# Antibody Fv design against a cyanobacterial metal-binding protein

Target, a metal-binding protein from Cyanophyceae: MSKPVLFVCQSCNLSSQKDLEPPLGISLVNRLNEINSDKFVVQAIECLWMCERGCVVALCANNLPTYLFTDLPLHEIPEALVKFAELYLNSKGKFIPHSKLPQVLQSAHVARIPAIQAG

Starting Fv, numbered sequentially along each chain: VH: QVQLVESGGGVVQPGRSLRLSCAASGFTFSSYDMHWVRQTTGKGLEWVAIIHAVGGLKYYADSVKGRLTISRDNSKNTLYLQMNSLRVEDTALYYCAREPEQKEDYDYGLDIWGQGTMVTVSS VL: DIQMTQSPSTLSASVGDRVTITCRASQSVSKVLAWYQQKPGKAPNLLIYKASTLHSGVPSRFSGSGSGTEFTLTISSLQPDDFATYYCQQLNYGFTFGQGTRVEIK

In silico complex, binder last:
Amino acid sequence: MSKPVLFVCQSCNLSSQKDLEPPLGISLVNRLNEINSDKFVVQAIECLWMCERGCVVALCANNLPTYLFTDLPLHEIPEALVKFAELYLNSKGKFIPHSKLPQVLQSAHVARIPAIQAG
Amino acid sequence: QVQLVESGGGVVQPGRSLRLSCAASGFTFSSYDMHWVRQTTGKGLEWVAIIHAVGGLKYYADSVKGRLTISRDNSKNTLYLQMNSLRVEDTALYYCAREPEQKEDYDYGLDIWGQGTMVTVSS
Amino acid sequence: DIQMTQSPSTLSASVGDRVTITCRASQSVSKVLAWYQQKPGKAPNLLIYKASTLHSGVPSRFSGSGSGTEFTLTISSLQPDDFATYYCQQLNYGFTFGQGTRVEIK
């Protein structure tokens, strides 16, 4: 069983601060690597096509739904994503209500993309 | 048999503290999200707090943030509510309640409740 | 914060009546809604979860429906044991209860 992958958009900024250098996504990647969690593999990615909605991350695993978070505030996010990954794995693909998300993730825009059923 | 039993209620003056306990039996306590819910005749049921089984996350109603703290000791199968800086409006019957393991999407509710422990805050 | 509004607040009915209680959310809660029955001096009992699924041991005269912002609990033929207070609770955006509906004997 492979670990889930947390994709982090390294080029994304907040919609109100589109020009920040370095982009906030790079700071998020650095903070996630400092935590060195065993719950997911961090993978920086150039673009998730949500460039003005930073920070943007997607948590994916084989045969599980993908959770996309946009408009993430930076503070407490790395720790919250570790806790969310625990919930995600424990849910085994079942719906996680908004009320169960770590609090800083509750302020984000969330999309749940169903798993592709393998053929 | 699955059971929850609250204790620790009583009559206290405003500004004082109480610690409520909820003893769980008949199920694997560490696997379940647990809640505190309180009830008054005037406001009916009011959710107070949750503590997750996974990740240890804790959430509180706005009316109690900073004053009440939920915790659990899985080795003792016990849920706690530490109540500080108590106010008259905290007067209520306090229940602990269990949220079952998820079997399907959207499968949420409080399936097991204790009998409640009464907290009265008055001068 | 999501507000949950039940109607009616009090309902008088006779044994055998069909009873309908409505719960409205201030914004969509999807199907993440439960119904509880509470008798005087007792803790609430879960009746329905996922808006329409009967909890184990609940008589089939109870049914639930709805999604999003409007939900109903129906008792198809009221029995003496059903005189109680009923609460809805949404669990998607917080854990808010409705104010309750007391079902009384007419």

All structures and binding effects here are a model's predictions, and none was measured.

## CDR-L3 and CDR-H3

Step 1 made VL L91F/F95Y in the starting design, the first template. The Leu91 backbone had hydrogen-bonded to target Ser99, and VL Phe95 had rested against that serine. Per the model, the pair probably impaired recognition, and it was dropped. Tyr95 added a hydrogen bond to the Ser99 backbone, but VH Val54 lost target Leu87 and Asn90, suggesting that the added bulk shifted the fit.

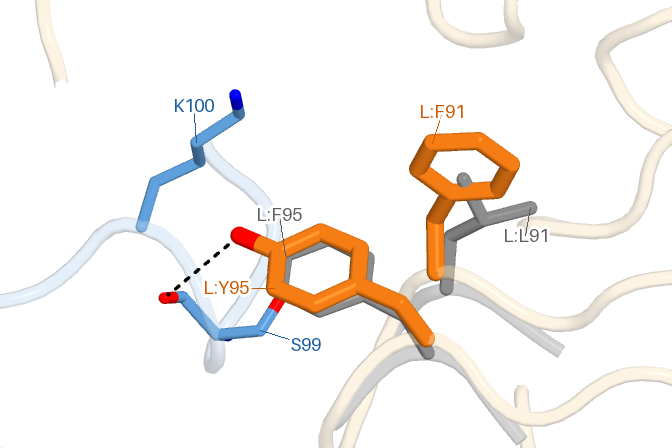
VL L91F/F95Y near target Ser99 and Lys100, with old side chains gray, new ones orange and target residues blue. Dashes in these pictures mark polar contacts in a single prediction; a bond that most other predictions lack is treated as absent in the text.

Step 2 tried VH E99Q/K103Y. Glu99 had formed a salt bridge with target Lys100, while Lys103 had only grazed target Lys94. Predicted binding was far worse than the template's. The model could not place the variant reliably; losing the charge opposite Lys100 was a plausible cause, though not isolated.

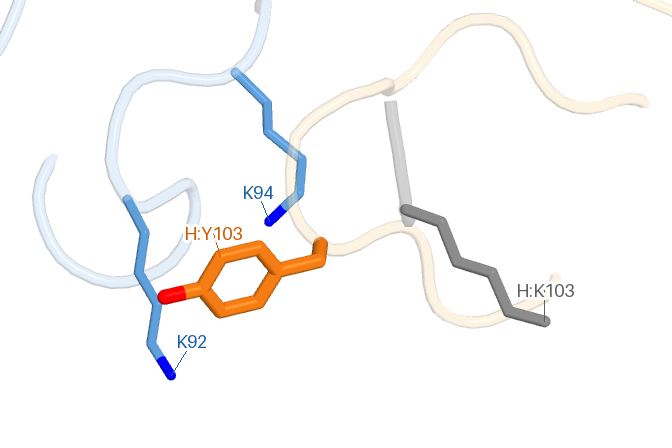
VH K103Y, laid onto the template's pose, near target Lys92 and Lys94.

## CDR-H2 and VL position 91

Step 3 was VH Y59F. Tyr59 had hydrogen-bonded to the backbone of target Leu101 and lain against Gln103. Computed affinity stood above the template's, and this variant became the template. Phe59 kept the Gln103 contact without the hydrogen bond, so the hydroxyl may not have repaid the cost of shedding its water.

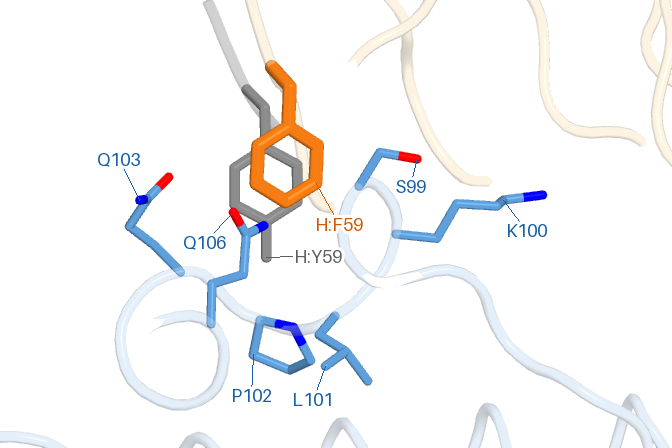
VH Y59F beside target Leu101, Pro102 and Gln103.

Step 4 combined VH H52L, where histidine had touched target Leu87 and Lys100, with VL L91S, at the backbone link to target Ser99. Affinity was expected to stay about the same, so the template stood. Leu52 retained only Lys100, and Ser91 kept the link. VH Phe59 gained target Leu101 while VH Asp105 lost its salt bridge to target Arg112, perhaps an even trade.

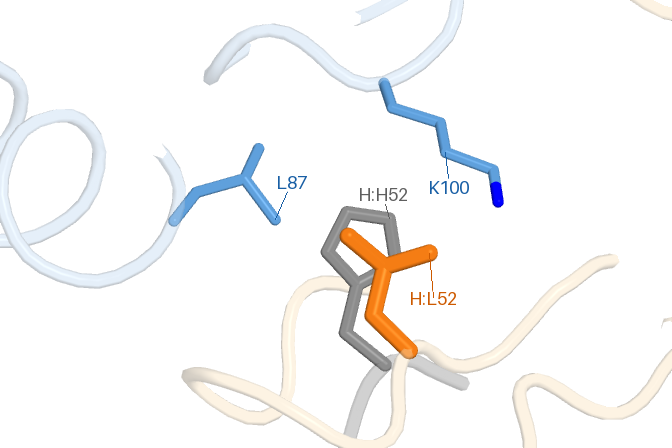
VH H52L beside target Leu87 and Lys100.

Step 5 paired VL L91S with VH G56D, at a glycine with no lasting target contact. The pair likely made a looser binder than the template. Ser91 again held target Ser99 and Asp56 formed a salt bridge with target Lys83, so the contacts did not explain the decline.

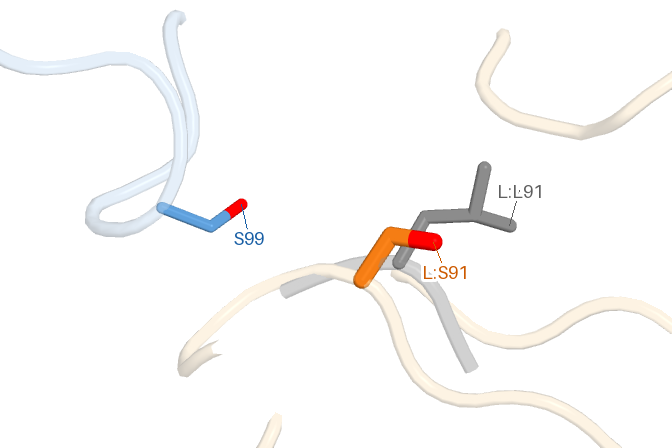
VL L91S near target Ser99.

Step 6 joined VL L91S to VH P100I, whose proline had made no steady contact either. Introduced into the template, they produced no net change in predicted binding and were not kept. Ile100 stayed clear of the target, and the link to target Ser99 persisted.

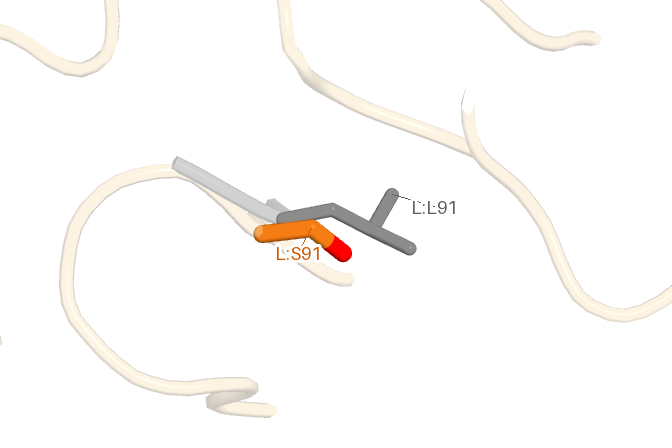
VL L91S, with no target residue close enough to draw.

## VH position 59 and CDR-H3

Step 7 made VH F59Y/E104Q. Phe59 had lain against target Gln103, and Glu104 had brushed target Lys94. Per the model, recognition was probably severely impaired. Tyr59 hydrogen-bonded to the target's Leu101 and Gln103 backbones, and the Gln104 backbone to Lys94. However, VH Val54 lost target Leu87 and Asn90, and VH Gln102 lost Lys94. Undoing step 3 and removing an acid near a lysine may both have hurt.

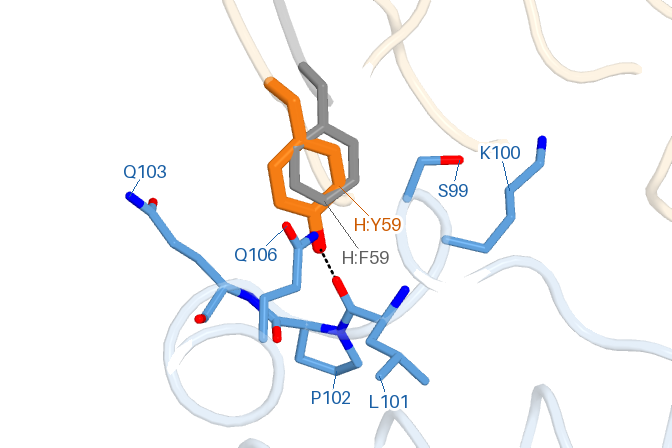
VH F59Y beside target Leu101, Pro102 and Gln103.

Step 8, VH F59S/E99Y, replaced the ring against target Gln103 and the acid paired with target Lys100. Modelled binding was far worse than the template's. No trustworthy complex emerged, as in step 2, which again implicated Glu99, although losing the ring could have contributed.

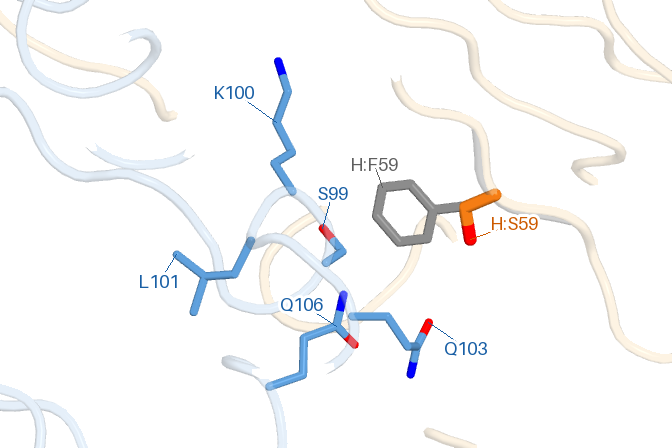
VH F59S, laid onto the template's pose, near target Lys100, Leu101 and Gln103.

Step 9 was VH Q102G/Y108G. Both residues had hydrogen-bonded to the backbone of target Phe95; Gln102 had also met target Lys94, and Tyr108 target Pro97 and Lys100. Predicted affinity stood far below the template's. Gly102 merely skimmed target Ser91, Gly108 held nothing, and VH Asp105 lost target Phe95 and Arg112. The glycines probably both stripped contact surface and loosened the loop.

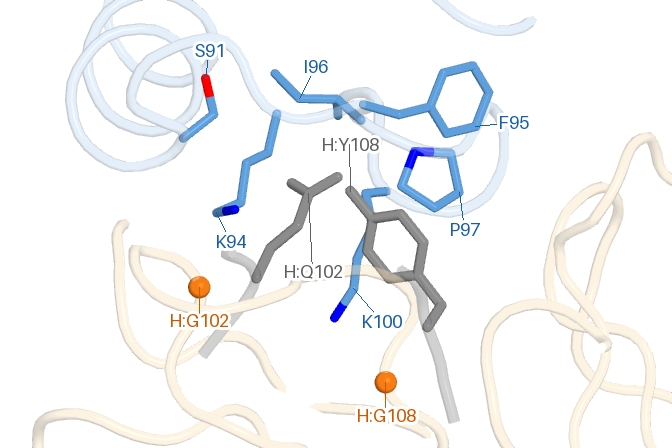
VH Q102G/Y108G near target Lys94, Phe95, Pro97 and Lys100.

Step 10 tried VH D105Y/Y108F. Both old residues had hydrogen-bonded to the target Phe95 backbone, and Asp105 had also paired with target Arg112. Affinity was expected to decrease sharply. Tyr105 only grazed target Lys94 and Phe95, Phe108 disengaged, and VH Gln102 lost its hydrogen bond. Aromatic bulk apparently could not substitute for these polar anchors.

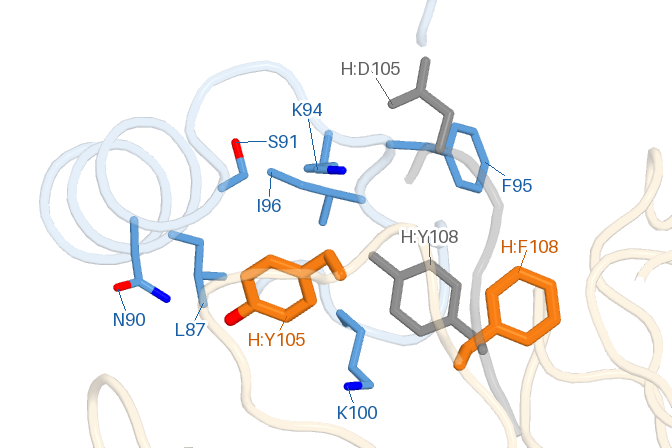
VH D105Y/Y108F near target Lys94, Phe95 and Lys100, with the template laid onto the new pose.

## VL position 91 and VH positions 52 and 56

Step 11 made VL L91S alone, at the backbone link to target Ser99. It likely made a far looser binder than the template. The link survived, leaving no explanation in the contacts. Leucine may have supported the loop from within, with the accompanying replacements in steps 4 to 6 offsetting its loss to varying degrees.

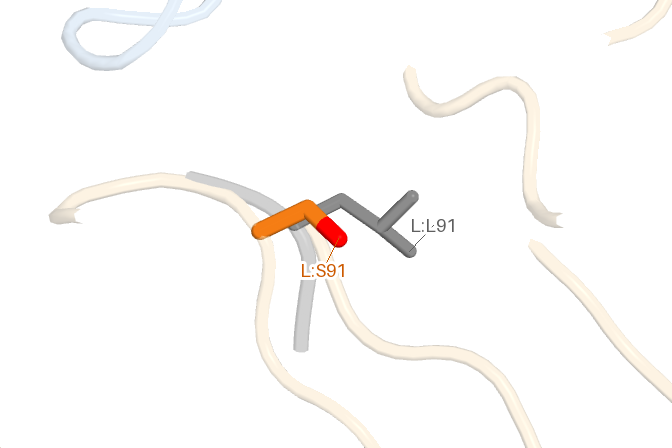
VL L91S, with no target residue within drawing range.

Step 12 made VH G56D alone, at the glycine that had no regular partner. Introduced into the template, it produced a loss in computed binding. Asp56 found no partner either, VH Val54 lost target Leu87, and VH Gln102 lost its hydrogen bond to target Phe95. Replacing glycine may have strained CDR-H2 in this setting.

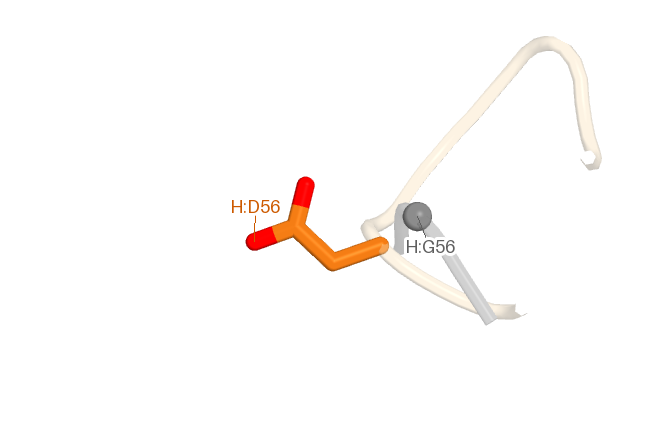
VH G56D, with no target residue near enough to show.

Step 13 combined VH H52L/G56D; His52 had touched target Leu87 and Lys100, and Gly56 nothing consistently. Per the model, the pair probably enhanced recognition, and it joined the template. Leu52 kept both contacts, and the Asp56 backbone hydrogen-bonded to target Lys83. Since G56D alone had hurt, leucine perhaps suited the greasy Leu87 surface better and let the loop accommodate aspartate.

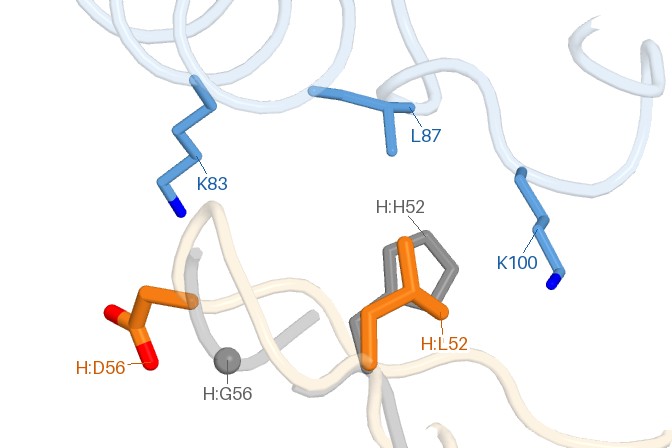
VH H52L/G56D beside target Lys83, Leu87 and Lys100.

## Around target Glu86, Phe95 and His98

Step 14 combined VH G55K with VL N92L. Gly55 had skirted target Lys83 and Glu86. Asn92 had touched target Phe95, made backbone hydrogen bonds with His98 and Ser99, and reached the His98 backbone with its side chain. Predicted binding was worse than the template's. Lys55 remained peripheral. Leu92 added target Pro97 but lacked that side-chain bond, one possible cause; VH Val54 also lost target Asn90, and VL Val32 lost target Phe95.

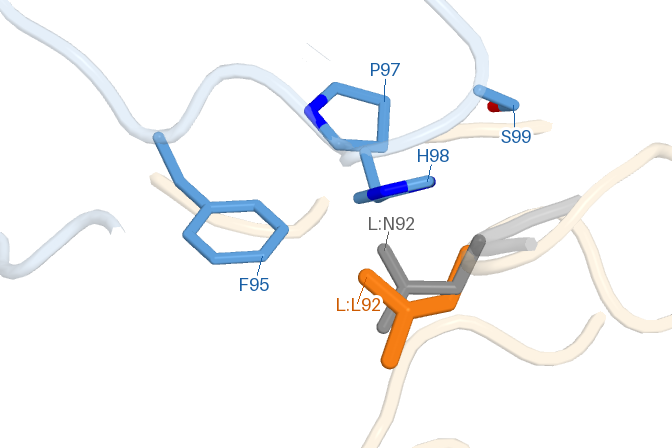
VL N92L beside target Phe95, Pro97, His98 and Ser99.

Step 15 paired VH Y106S with VL Y93S, whose tyrosines had rested on target Phe95 and His98, respectively. Modelled affinity stood below the template's. Neither serine kept its ring contact, and VL Asn92 lost target Phe95 and its side-chain bond to His98. Serine was probably too small to cover these rings.

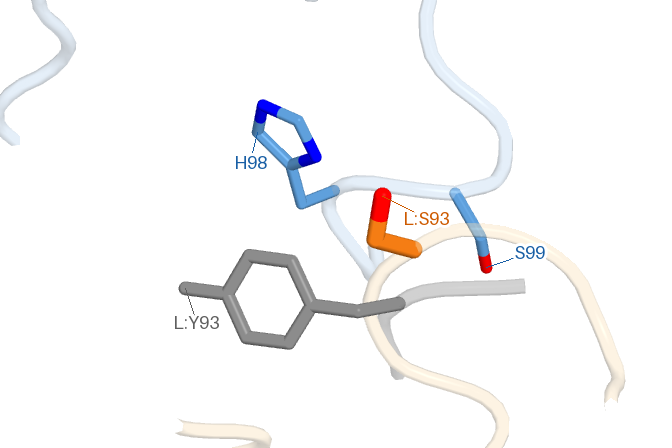
VL Y93S near target His98 and Ser99.

Step 16 made VH P100I with VL S30I, at positions without steady target contacts. Affinity was expected to increase, and both were kept. VL Ile30 reached target Phe95, plausibly burying more of its ring. VH Ile100 still did not engage the target, though steps 6 and 11 suggested an indirect benefit.

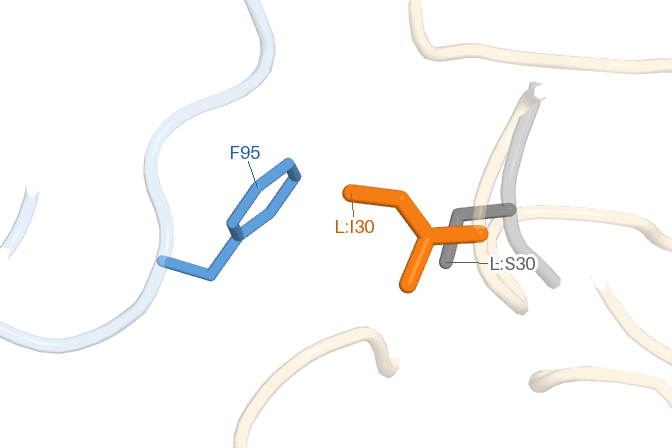
VL S30I beside target Phe95.

## What the target wants

The best design overall carried VH H52L/G56D/Y59F/P100I and VL S30I. Its modelled interface was confident, and its predicted binding was far better than the start's.

Final Fv: VH: QVQLVESGGGVVQPGRSLRLSCAASGFTFSSYDMHWVRQTTGKGLEWVAIILAVGDLKFYADSVKGRLTISRDNSKNTLYLQMNSLRVEDTALYYCAREIEQKEDYDYGLDIWGQGTMVTVSS VL: DIQMTQSPSTLSASVGDRVTITCRASQSVIKVLAWYQQKPGKAPNLLIYKASTLHSGVPSRFSGSGSGTEFTLTISSLQPDDFATYYCQQLNYGFTFGQGTRVEIK

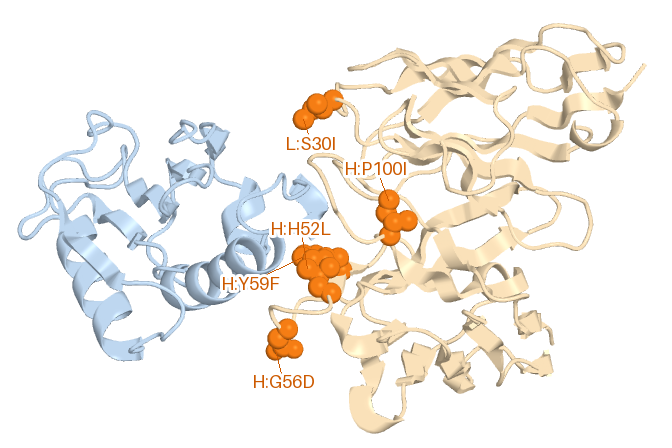
The final complex, target pale blue and binder pale orange, with side chains changed from the start as orange spheres.

The predictions favored acids opposite the target's basic residues: VH Asp33 and Glu99 at Lys100, VH Asp105 at Arg112, and, alongside VH Leu52, VH Asp56 at Lys83. They favored hydrophobic VH Leu52, Val54 and Leu57 over target Leu87, and phenylalanine at VH 59 near target Leu101.

Target Phe95 was best served by VH Tyr106 and VL Ile30 and Val32 around its ring, with VH Gln102, Asp105 and Tyr108 hydrogen-bonding to its backbone. Target His98 and Ser99 suited VL Asn92 and the aromatic VL Tyr93 and Phe95, with leucine retained at VL 91.

The predictions argued against removing those acids, shrinking the contacting aromatics, or putting glycines at CDR-H3's anchors, although that evidence came from paired replacements. Added hydrogen bonds or salt bridges did not guarantee better predicted binding, and a replacement's value could depend on its neighbors.